Biochemist: Which surface of the target does this binder cover? The target is Alba, an archaeal DNA/RNA-binding protein, and the design is a 65-residue minibinder.

Target: MSEERRIIFIGKKPLHAYVRAVVMAMEEGERAIQLVARGATISRAVDVAEVCRRRNGHIAQGLPETVAIEHLECGSEELPTDEGKMRTVSVLKINLTGSGDVPQAEEE

Starting binder: SDEEELEELKRELVRAVKAGGNKKLASLMLRFIYDIKNDPDLSSKEKIEELKELQEQYEEKKARQ

A model of the two together, with the target as the first chain:
Amino acid sequence: MSEERRIIFIGKKPLHAYVRAVVMAMEEGERAIQLVARGATISRAVDVAEVCRRRNGHIAQGLPETVAIEHLECGSEELPTDEGKMRTVSVLKINLTGSGDVPQAEEE
Amino acid sequence: SDEEELEELKRELVRAVKAGGNKKLASLMLRFIYDIKNDPDLSSKEKIEELKELQEQYEEKKARQ
């Protein structure tokens, strides 16, 4: 079986809400995260992963020294519609792993 | 007004975070609050939405302790 990873489902919230969720989880010690996104939110999941990997901006300062995108898995799922038919939706799963020290927020 | 609501929400969250007793979490939350408040690309309504979301994230994390 795969490693146990904290799953964060990427939906329609602002991009930085998901980045904050990753920062909070990794600050708590959960270094293995999986982002899961379907359909239109897939691009947002990639954006979240890249903000974390690049440590882009002040928001990412709480992340471990290195955040790696270790694995990408894409696929399809069939979901029922309100009309009883099945529709195919794209799915992306992104494995993030944090390593190294977490910078300490200081002096305040 | 939206600006008044934003300022009140910010003050309420800062107060709660400082009173919570977790220095590392408080420091992280204050950083997030600052980033939202000073984001030049967000309207006041958008900042309010982000602070409400942050408040939910804070309460969830605090409850796990």
């Amino acid at each position: 079986m795969s490693e146990e990873r904290r799953i964060i489902f990427i939906g329609k919230k602002p991009l930085h809400a998901y980045v904050r969720a990753v920062v909070m989880a990794m600050e708590e010690g959960e270094r293995a995260i999986q982002l899961v996104a379907r359909g239109a939110t897939i691009s947002r999941a990639v954006d979240v992963a890249e903000v974390c990997r690049r440590r882009n901006g002040h928001i990412a300062q709480g992340l471990p020294e290195t955040v790696a995108i270790e694995h990408l898995e894409c696929g399809s799922e069939e979901l029922p519609t309100d009309e009883g038919k099945m529709r195919t939706v794209s799915v992306l799963k992104i494995n993030l792993t944090g390593s190294g020290d977490v910078p300490q927020a200081e002096e305040e | 007004s939206d600006e008044e609501e934003l300022e009140e929400l910010k003050r309420e969250l800062v107060r709660a975070v400082k009173a919570g007793g977790n220095k590392k979490l408080a420091s992280l939350m204050l950083r997030f609050i600052y980033d939202i408040k000073n984001d030049p690309d967000l309207s006041s309504k958008e900042k309010i939405e982000e602070l409400k979301e942050l408040q939910e994230q804070y309460e969830e994390k605090k409850a796990r302790q």

Structural biologist: A mostly helical face. Alba's Val23, Met24 and Ile59 form a hydrophobic patch, flanked by basic Lys13 and Arg20 and acidic Glu27 and Glu28. The binder's second and third helices lie across it. All structures and outcomes here are computed, with no experiment behind them.

Biochemist: Take the best design so far as the baseline. Give me a call on asparagine in place of the binder's Asp39: keep, cut, or indifferent?

Structural biologist: Keep; predicted binding improves, and this becomes the baseline. The aspartate, in a loop, has no steady target contact, and asparagine only grazes Alba's His16. Removing a negative charge may help, but so faint a contact explains little.

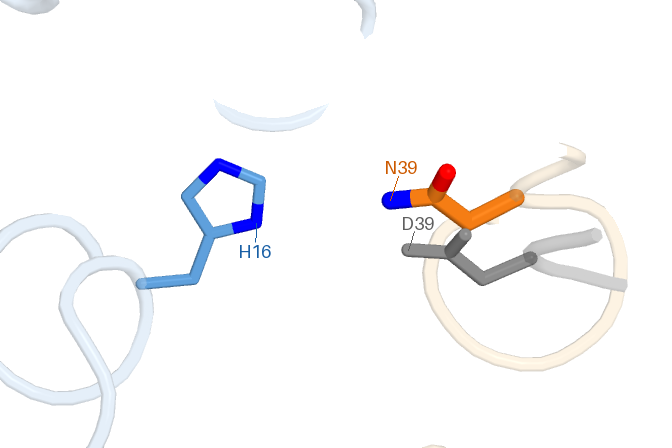
Asparagine in place of Asp39 near Alba's His16, with the old side chain gray, the new one orange and target residues blue. Throughout, dashed lines are the polar contacts of just the one model drawn; the discussion ignores those that don't recur across predictions.

Biochemist: Is leucine in place of Lys61 likely to strengthen binding?

Structural biologist: No, it probably weakens it greatly. This third-helix lysine rests against Alba's Met24 and Glu28 and forms a salt bridge with the latter. With leucine, the binder cannot be placed confidently, suggesting that hydrophobic contact cannot replace the charge pair.

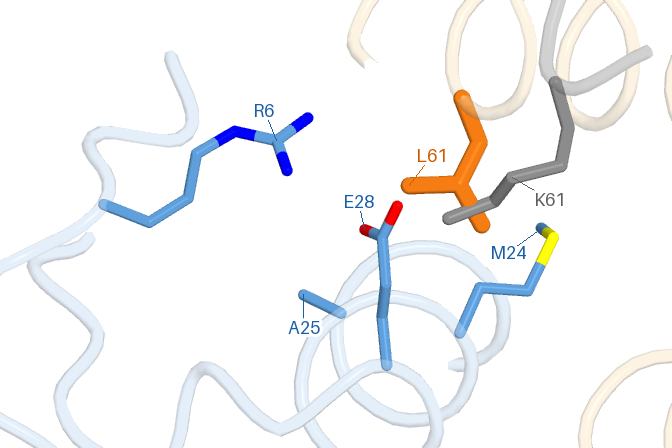
Leucine in place of Lys61, with Alba's Met24 and Glu28.

Biochemist: What's this combination likely to do: arginine in place of Lys24, alanine in place of Ser27, methionine in place of Leu28 and arginine in place of Tyr34?

Structural biologist: Likely enhance binding, so all four second-helix mutations carry forward. Arg24 forms a salt bridge with Alba's Glu27, which lysine hardly reached. Ala27 gains contact with Alba's Ala105, and Arg34 brushes its His58. Met28, like leucine, lies against the target's Met24 and Glu27. The bridge plausibly contributes, but this mutant cannot apportion credit.

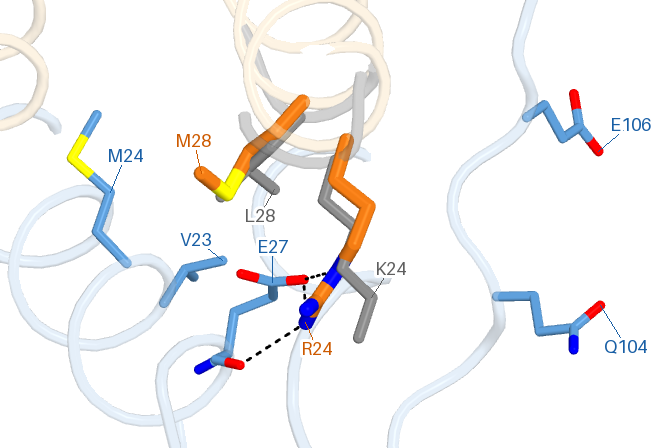
Methionine in place of Leu28 and arginine in place of Lys24, with Alba's Val23, Met24 and Glu27.

Biochemist: Does the mutant with asparagine in place of Arg24 bind less well than the baseline?

Structural biologist: Yes, less well, by prediction. Short, neutral asparagine loses the bridge to Alba's Glu27. The binder's Arg64 gains one with Alba's Glu28, apparently without making up the loss.

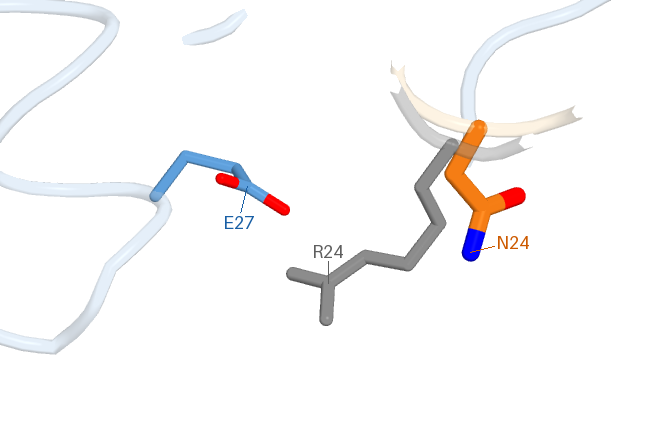
Asparagine in place of Arg24, with Alba's Glu27.

Biochemist: How would you describe the impact of leucine in place of Phe32 with glutamate in place of Leu54?

Structural biologist: Strongly negative, most likely; no reliable bound arrangement emerges. In the baseline, second-helix Phe32 nestles among Alba's Arg20, Val23, Met24 and Ile59, while third-helix Leu54 leans on that arginine. Leucine may underfill the patch, or glutamate may be costly to bury.

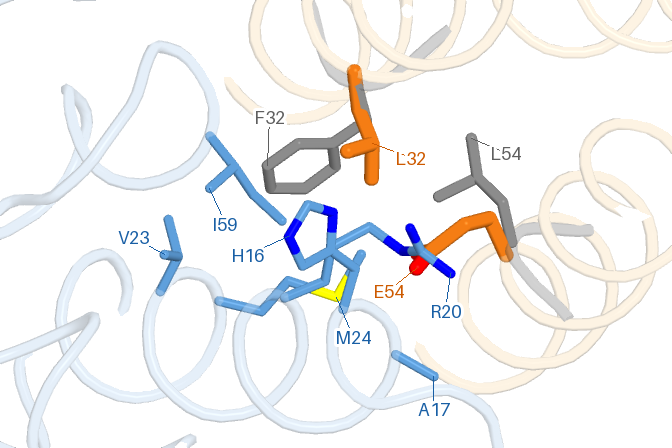
Leucine in place of Phe32 and glutamate in place of Leu54, overlaid on the baseline pose, with Alba's Arg20, Val23, Met24 and Ile59.

Biochemist: Your call on alanine in place of Lys23: keep, cut, or indifferent?

Structural biologist: Indifferent; predicted binding is about flat, and lysine stays. From the second helix it only skims Alba's Glu107, so alanine, with no steady contact, seems to forfeit little.

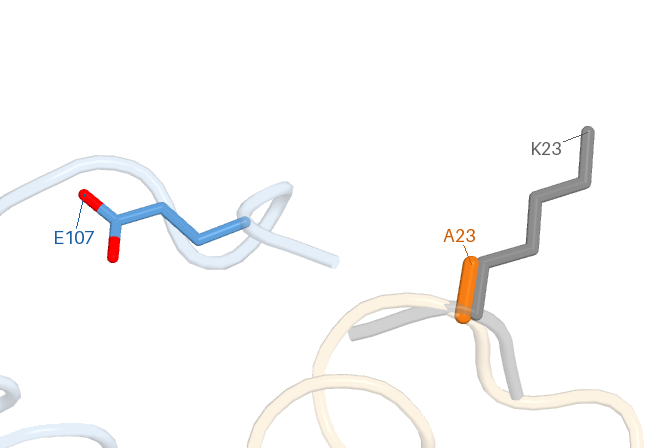
Alanine in place of Lys23, with Alba's Glu107.

Biochemist: Take leucine in place of Met28, phenylalanine in place of Met29, threonine in place of Glu53 and alanine in place of Lys61. Are they likely to strengthen binding?

Structural biologist: No, they probably weaken it. Thr53 still touches Alba's Lys13 but loses the salt bridge, and Ala61 loses the bridge to Alba's Glu28. Leu28 and Phe29 keep contact with the target's Met24, though Leu28 lets go of its Glu27. I suspect the missing charge pairs, but no mutation is isolated.

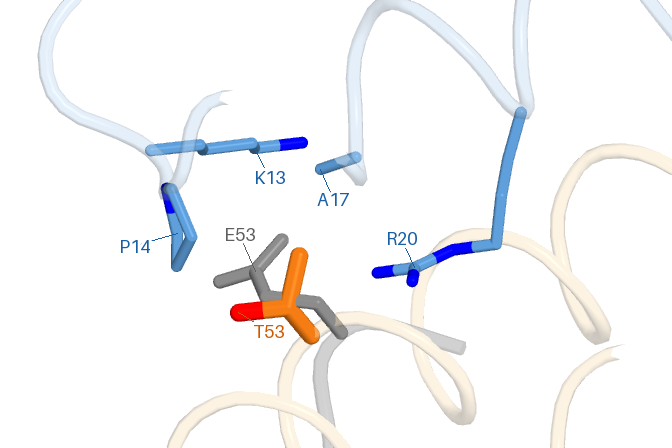
Threonine in place of Glu53, with Alba's Lys13 and Ala17.

Biochemist: What's glutamine in place of Glu50 likely to do to binding?

Structural biologist: Likely diminish it sharply. Third-helix Glu50 sits against Alba's Pro14 and forms a salt bridge with its Arg20. Glutamine offers that arginine only a hydrogen bond and rests on Alba's His16 instead. The binder shifts, gaining some contacts but losing the bridge from its Arg24 to Alba's Glu27. Since the two side chains are similar in size, the charge probably helps hold the binder in register.

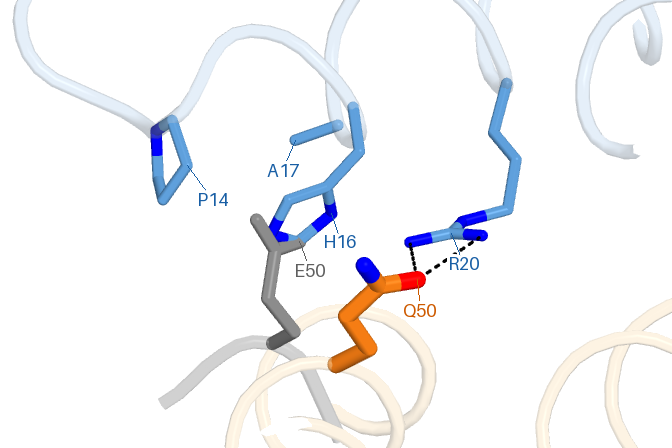
Glutamine in place of Glu50, with Alba's Pro14, His16 and Arg20.

Biochemist: With histidine in place of Arg24, does the mutant bind less well than the baseline?

Structural biologist: Yes, it is predicted to. Histidine hydrogen-bonds to Alba's Glu27, but the salt bridge goes, and the binder's Arg64 again pairs with Alba's Glu28. Histidine is shorter and mostly neutral, so, like asparagine, it suggests this position needs both reach and charge.

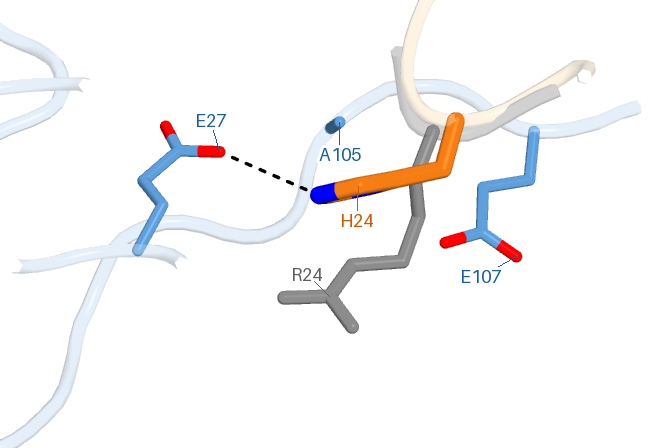
Histidine in place of Arg24, with Alba's Glu27.

Biochemist: What impact would you expect from aspartate in place of Phe32 with valine in place of Glu53?

Structural biologist: Very negative, most likely, with no dependable placement on Alba. Aspartate would put a small, charged group against the hydrophobic patch that the ring covered, and valine cannot form a salt bridge with Alba's Lys13. Either could be responsible.

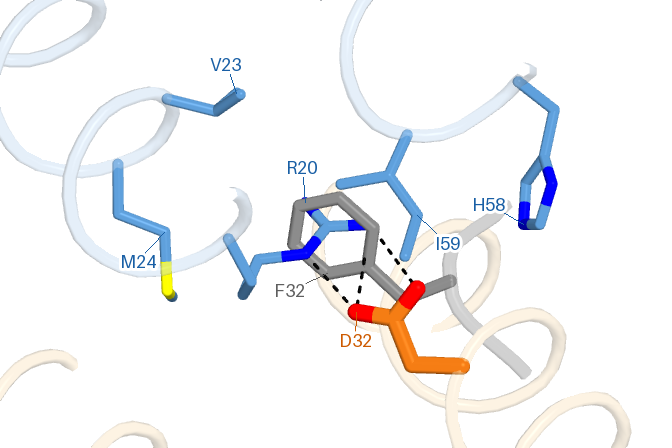
Aspartate in place of Phe32, with Alba's Arg20, Val23, Met24 and Ile59.

Biochemist: Keep, cut, or indifferent for tyrosine in place of Leu54 with methionine in place of Gln57?

Structural biologist: Cut; predicted binding worsens greatly, and the pose becomes uncertain. Third-helix Gln57 hydrogen-bonds to Alba's Arg20 and the backbone of its Ala17, which methionine cannot reproduce. Tyrosine might also crowd that arginine where leucine fits.

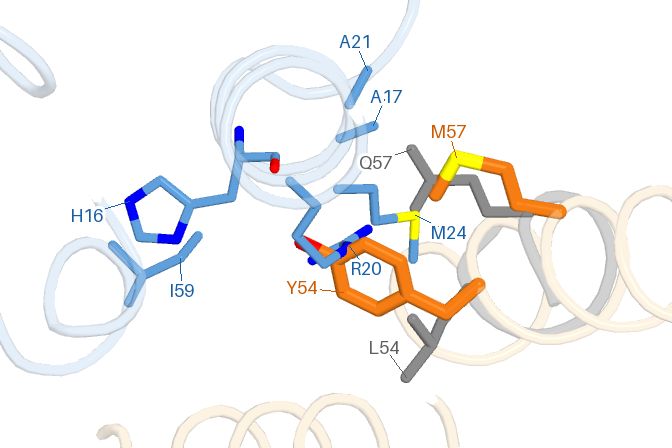
Methionine in place of Gln57 and tyrosine in place of Leu54, overlaid on the baseline pose, with Alba's Ala17, Arg20 and Met24.

Biochemist: Is threonine in place of Glu53, with aspartate in place of Leu54, likely to strengthen binding?

Structural biologist: No, it probably weakens it severely; no convincing complex appears. Threonine gives up the charge facing Alba's Lys13, and aspartate removes a hydrophobic contact with its Arg20. An acid near an arginine is no guaranteed gain, perhaps because shedding water pays only with good pairing geometry.

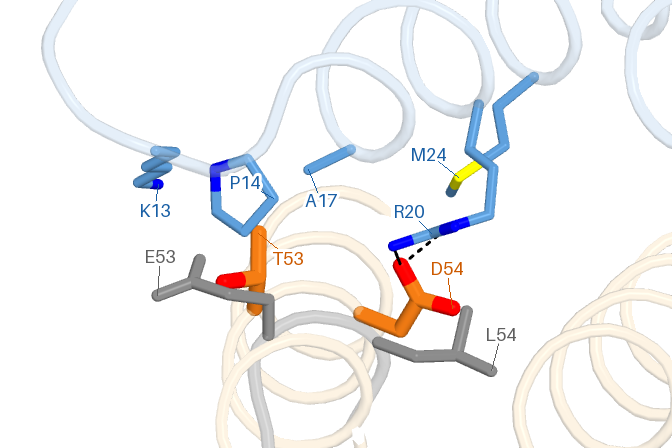
Threonine in place of Glu53 and aspartate in place of Leu54, with Alba's Lys13 and Arg20.

Biochemist: What are lysines in place of both Glu50 and Leu54 likely to do?

Structural biologist: Likely diminish binding greatly, leaving no trustworthy pose. Both original residues contact Alba's Arg20, so I infer that a salt bridge and a packing contact give way to repulsion.

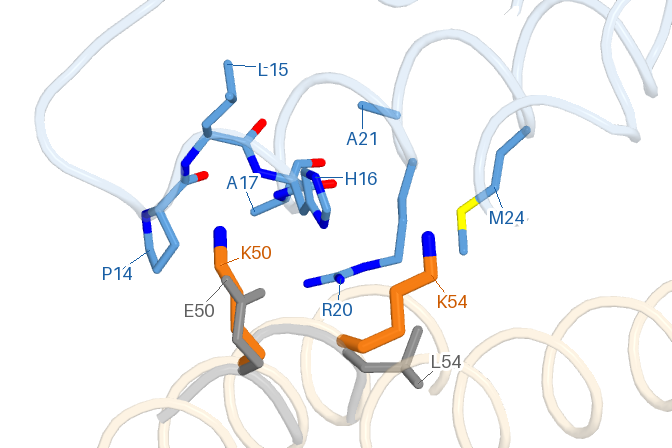
Lysines in place of Glu50 and Leu54, overlaid on the baseline pose, with Alba's Pro14 and Arg20.

Biochemist: Does the mutant with phenylalanine in place of Met29 and aspartate in place of Glu53 bind less well than the baseline?

Structural biologist: No, it is predicted to bind far better, and both mutations join the baseline. Asp53 keeps the bridge to Alba's Lys13 without glutamate's packing, while Phe29 only grazes Alba's Met24, which methionine lay against. Elsewhere, the binder's Asp35 gains packing and a hydrogen bond with Alba's His16, and the binder's Arg31 meets Alba's Gln61. The binder's Leu54 eases off Alba's Arg20, and its Gln57 loses the backbone hydrogen bond. The shorter acid may let the helices settle differently, but neither mutation is isolated, and their own contacts don't explain the gain.

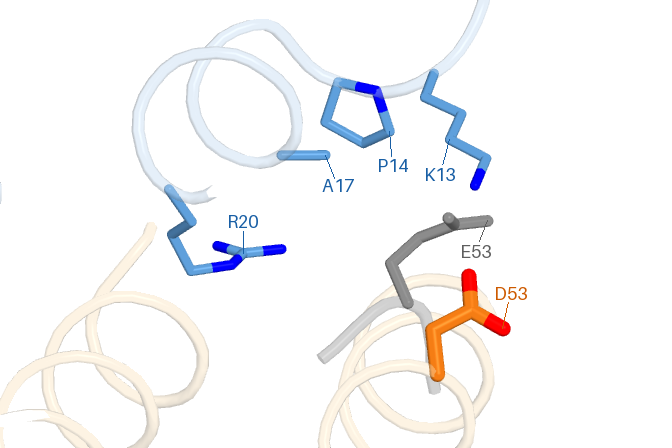
Aspartate in place of Glu53, with Alba's Lys13 and Ala17.

Biochemist: How would you describe the impact of tryptophan in place of Lys61?

Structural biologist: Heavily negative, most likely, with the binder's position unresolved. The lysine now bridges to both Glu27 and Glu28 of Alba. A bulky, neutral ring cannot, which fits the leucine result here.

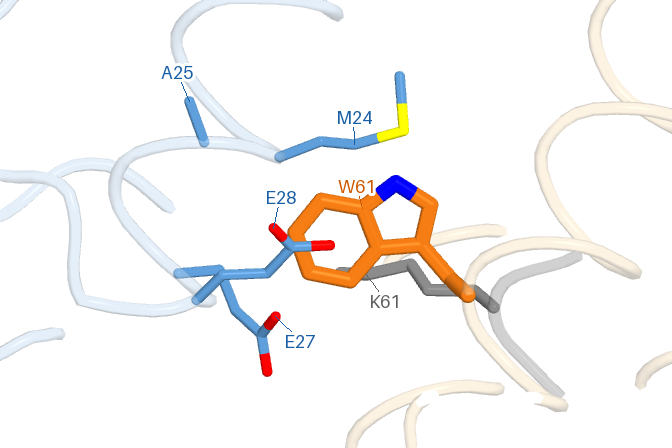
Tryptophan in place of Lys61, overlaid on the baseline pose, with Alba's Glu27 and Glu28.

Biochemist: Give me a call on valine in place of Arg34, tyrosine in place of Asp35, tyrosine in place of Leu54 and leucine in place of Lys61.

Structural biologist: Cut; predicted binding is far worse, without a credible pose. Arg34 and Leu54 make only glancing contacts, but tyrosine cannot keep Asp35's salt bridge to Alba's Arg20. Leucine at 61 is damaging alone in an earlier baseline, so the others' share is unclear.

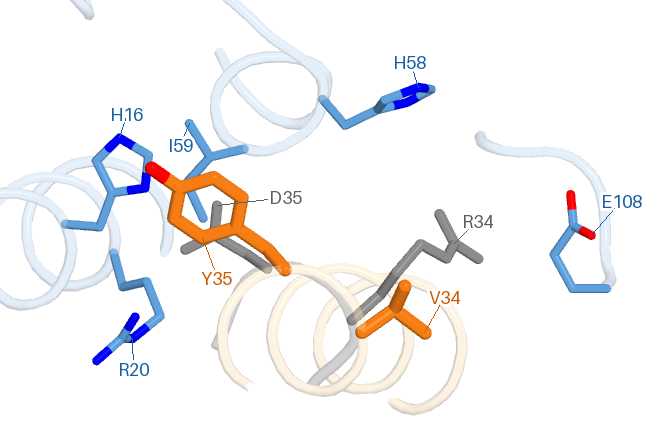
Tyrosine in place of Asp35 and valine in place of Arg34, with Alba's His16, Arg20, His58 and Ile59.

Biochemist: Which design comes out best overall?

Structural biologist: The binder carrying Arg24, Ala27, Met28, Phe29, Arg34, Asn39 and Asp53. Its interface is confidently modelled, and its predicted binding is far better than at the start.

Final binder: SDEEELEELKRELVRAVKAGGNKRLAAMFLRFIRDIKNNPDLSSKEKIEELKDLQEQYEEKKARQ

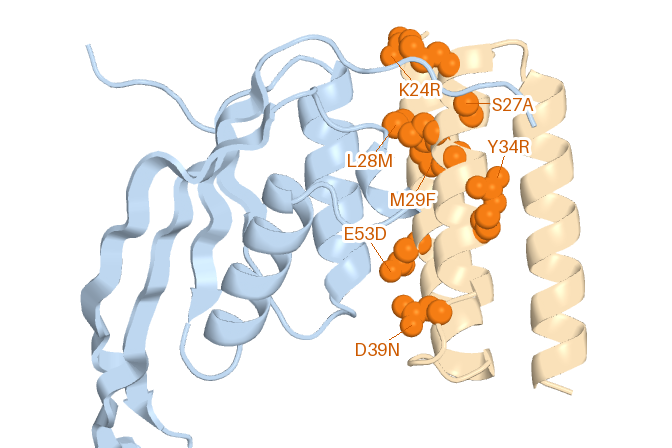
The final complex, with Alba pale blue, the binder pale orange and side chains that differ from the start as orange spheres.

Biochemist: So what does Alba want from a binder?

Structural biologist: The predictions favor a hydrophobic center with complementary charges on either side. In the center, the binder's aromatic Phe32 covers Alba's Val23, Met24 and Ile59, with the binder's Met28 and Gln57 also against that methionine. Alba's acidic Glu27 and Glu28 call for long, positive side chains, the binder's Arg24 and Lys61. The basic side calls for acids: the binder's Glu50 and Asp35 for Alba's Arg20, and its Asp53 for Alba's Lys13.

Single mutations argue most clearly against removing the charge at binder positions 24, 50 or 61. The predictions also disfavor shrinking Phe32, neutralizing position 53, replacing Asp35 or Gln57, or putting a charge or tyrosine at 54, though that evidence comes only from combined mutations.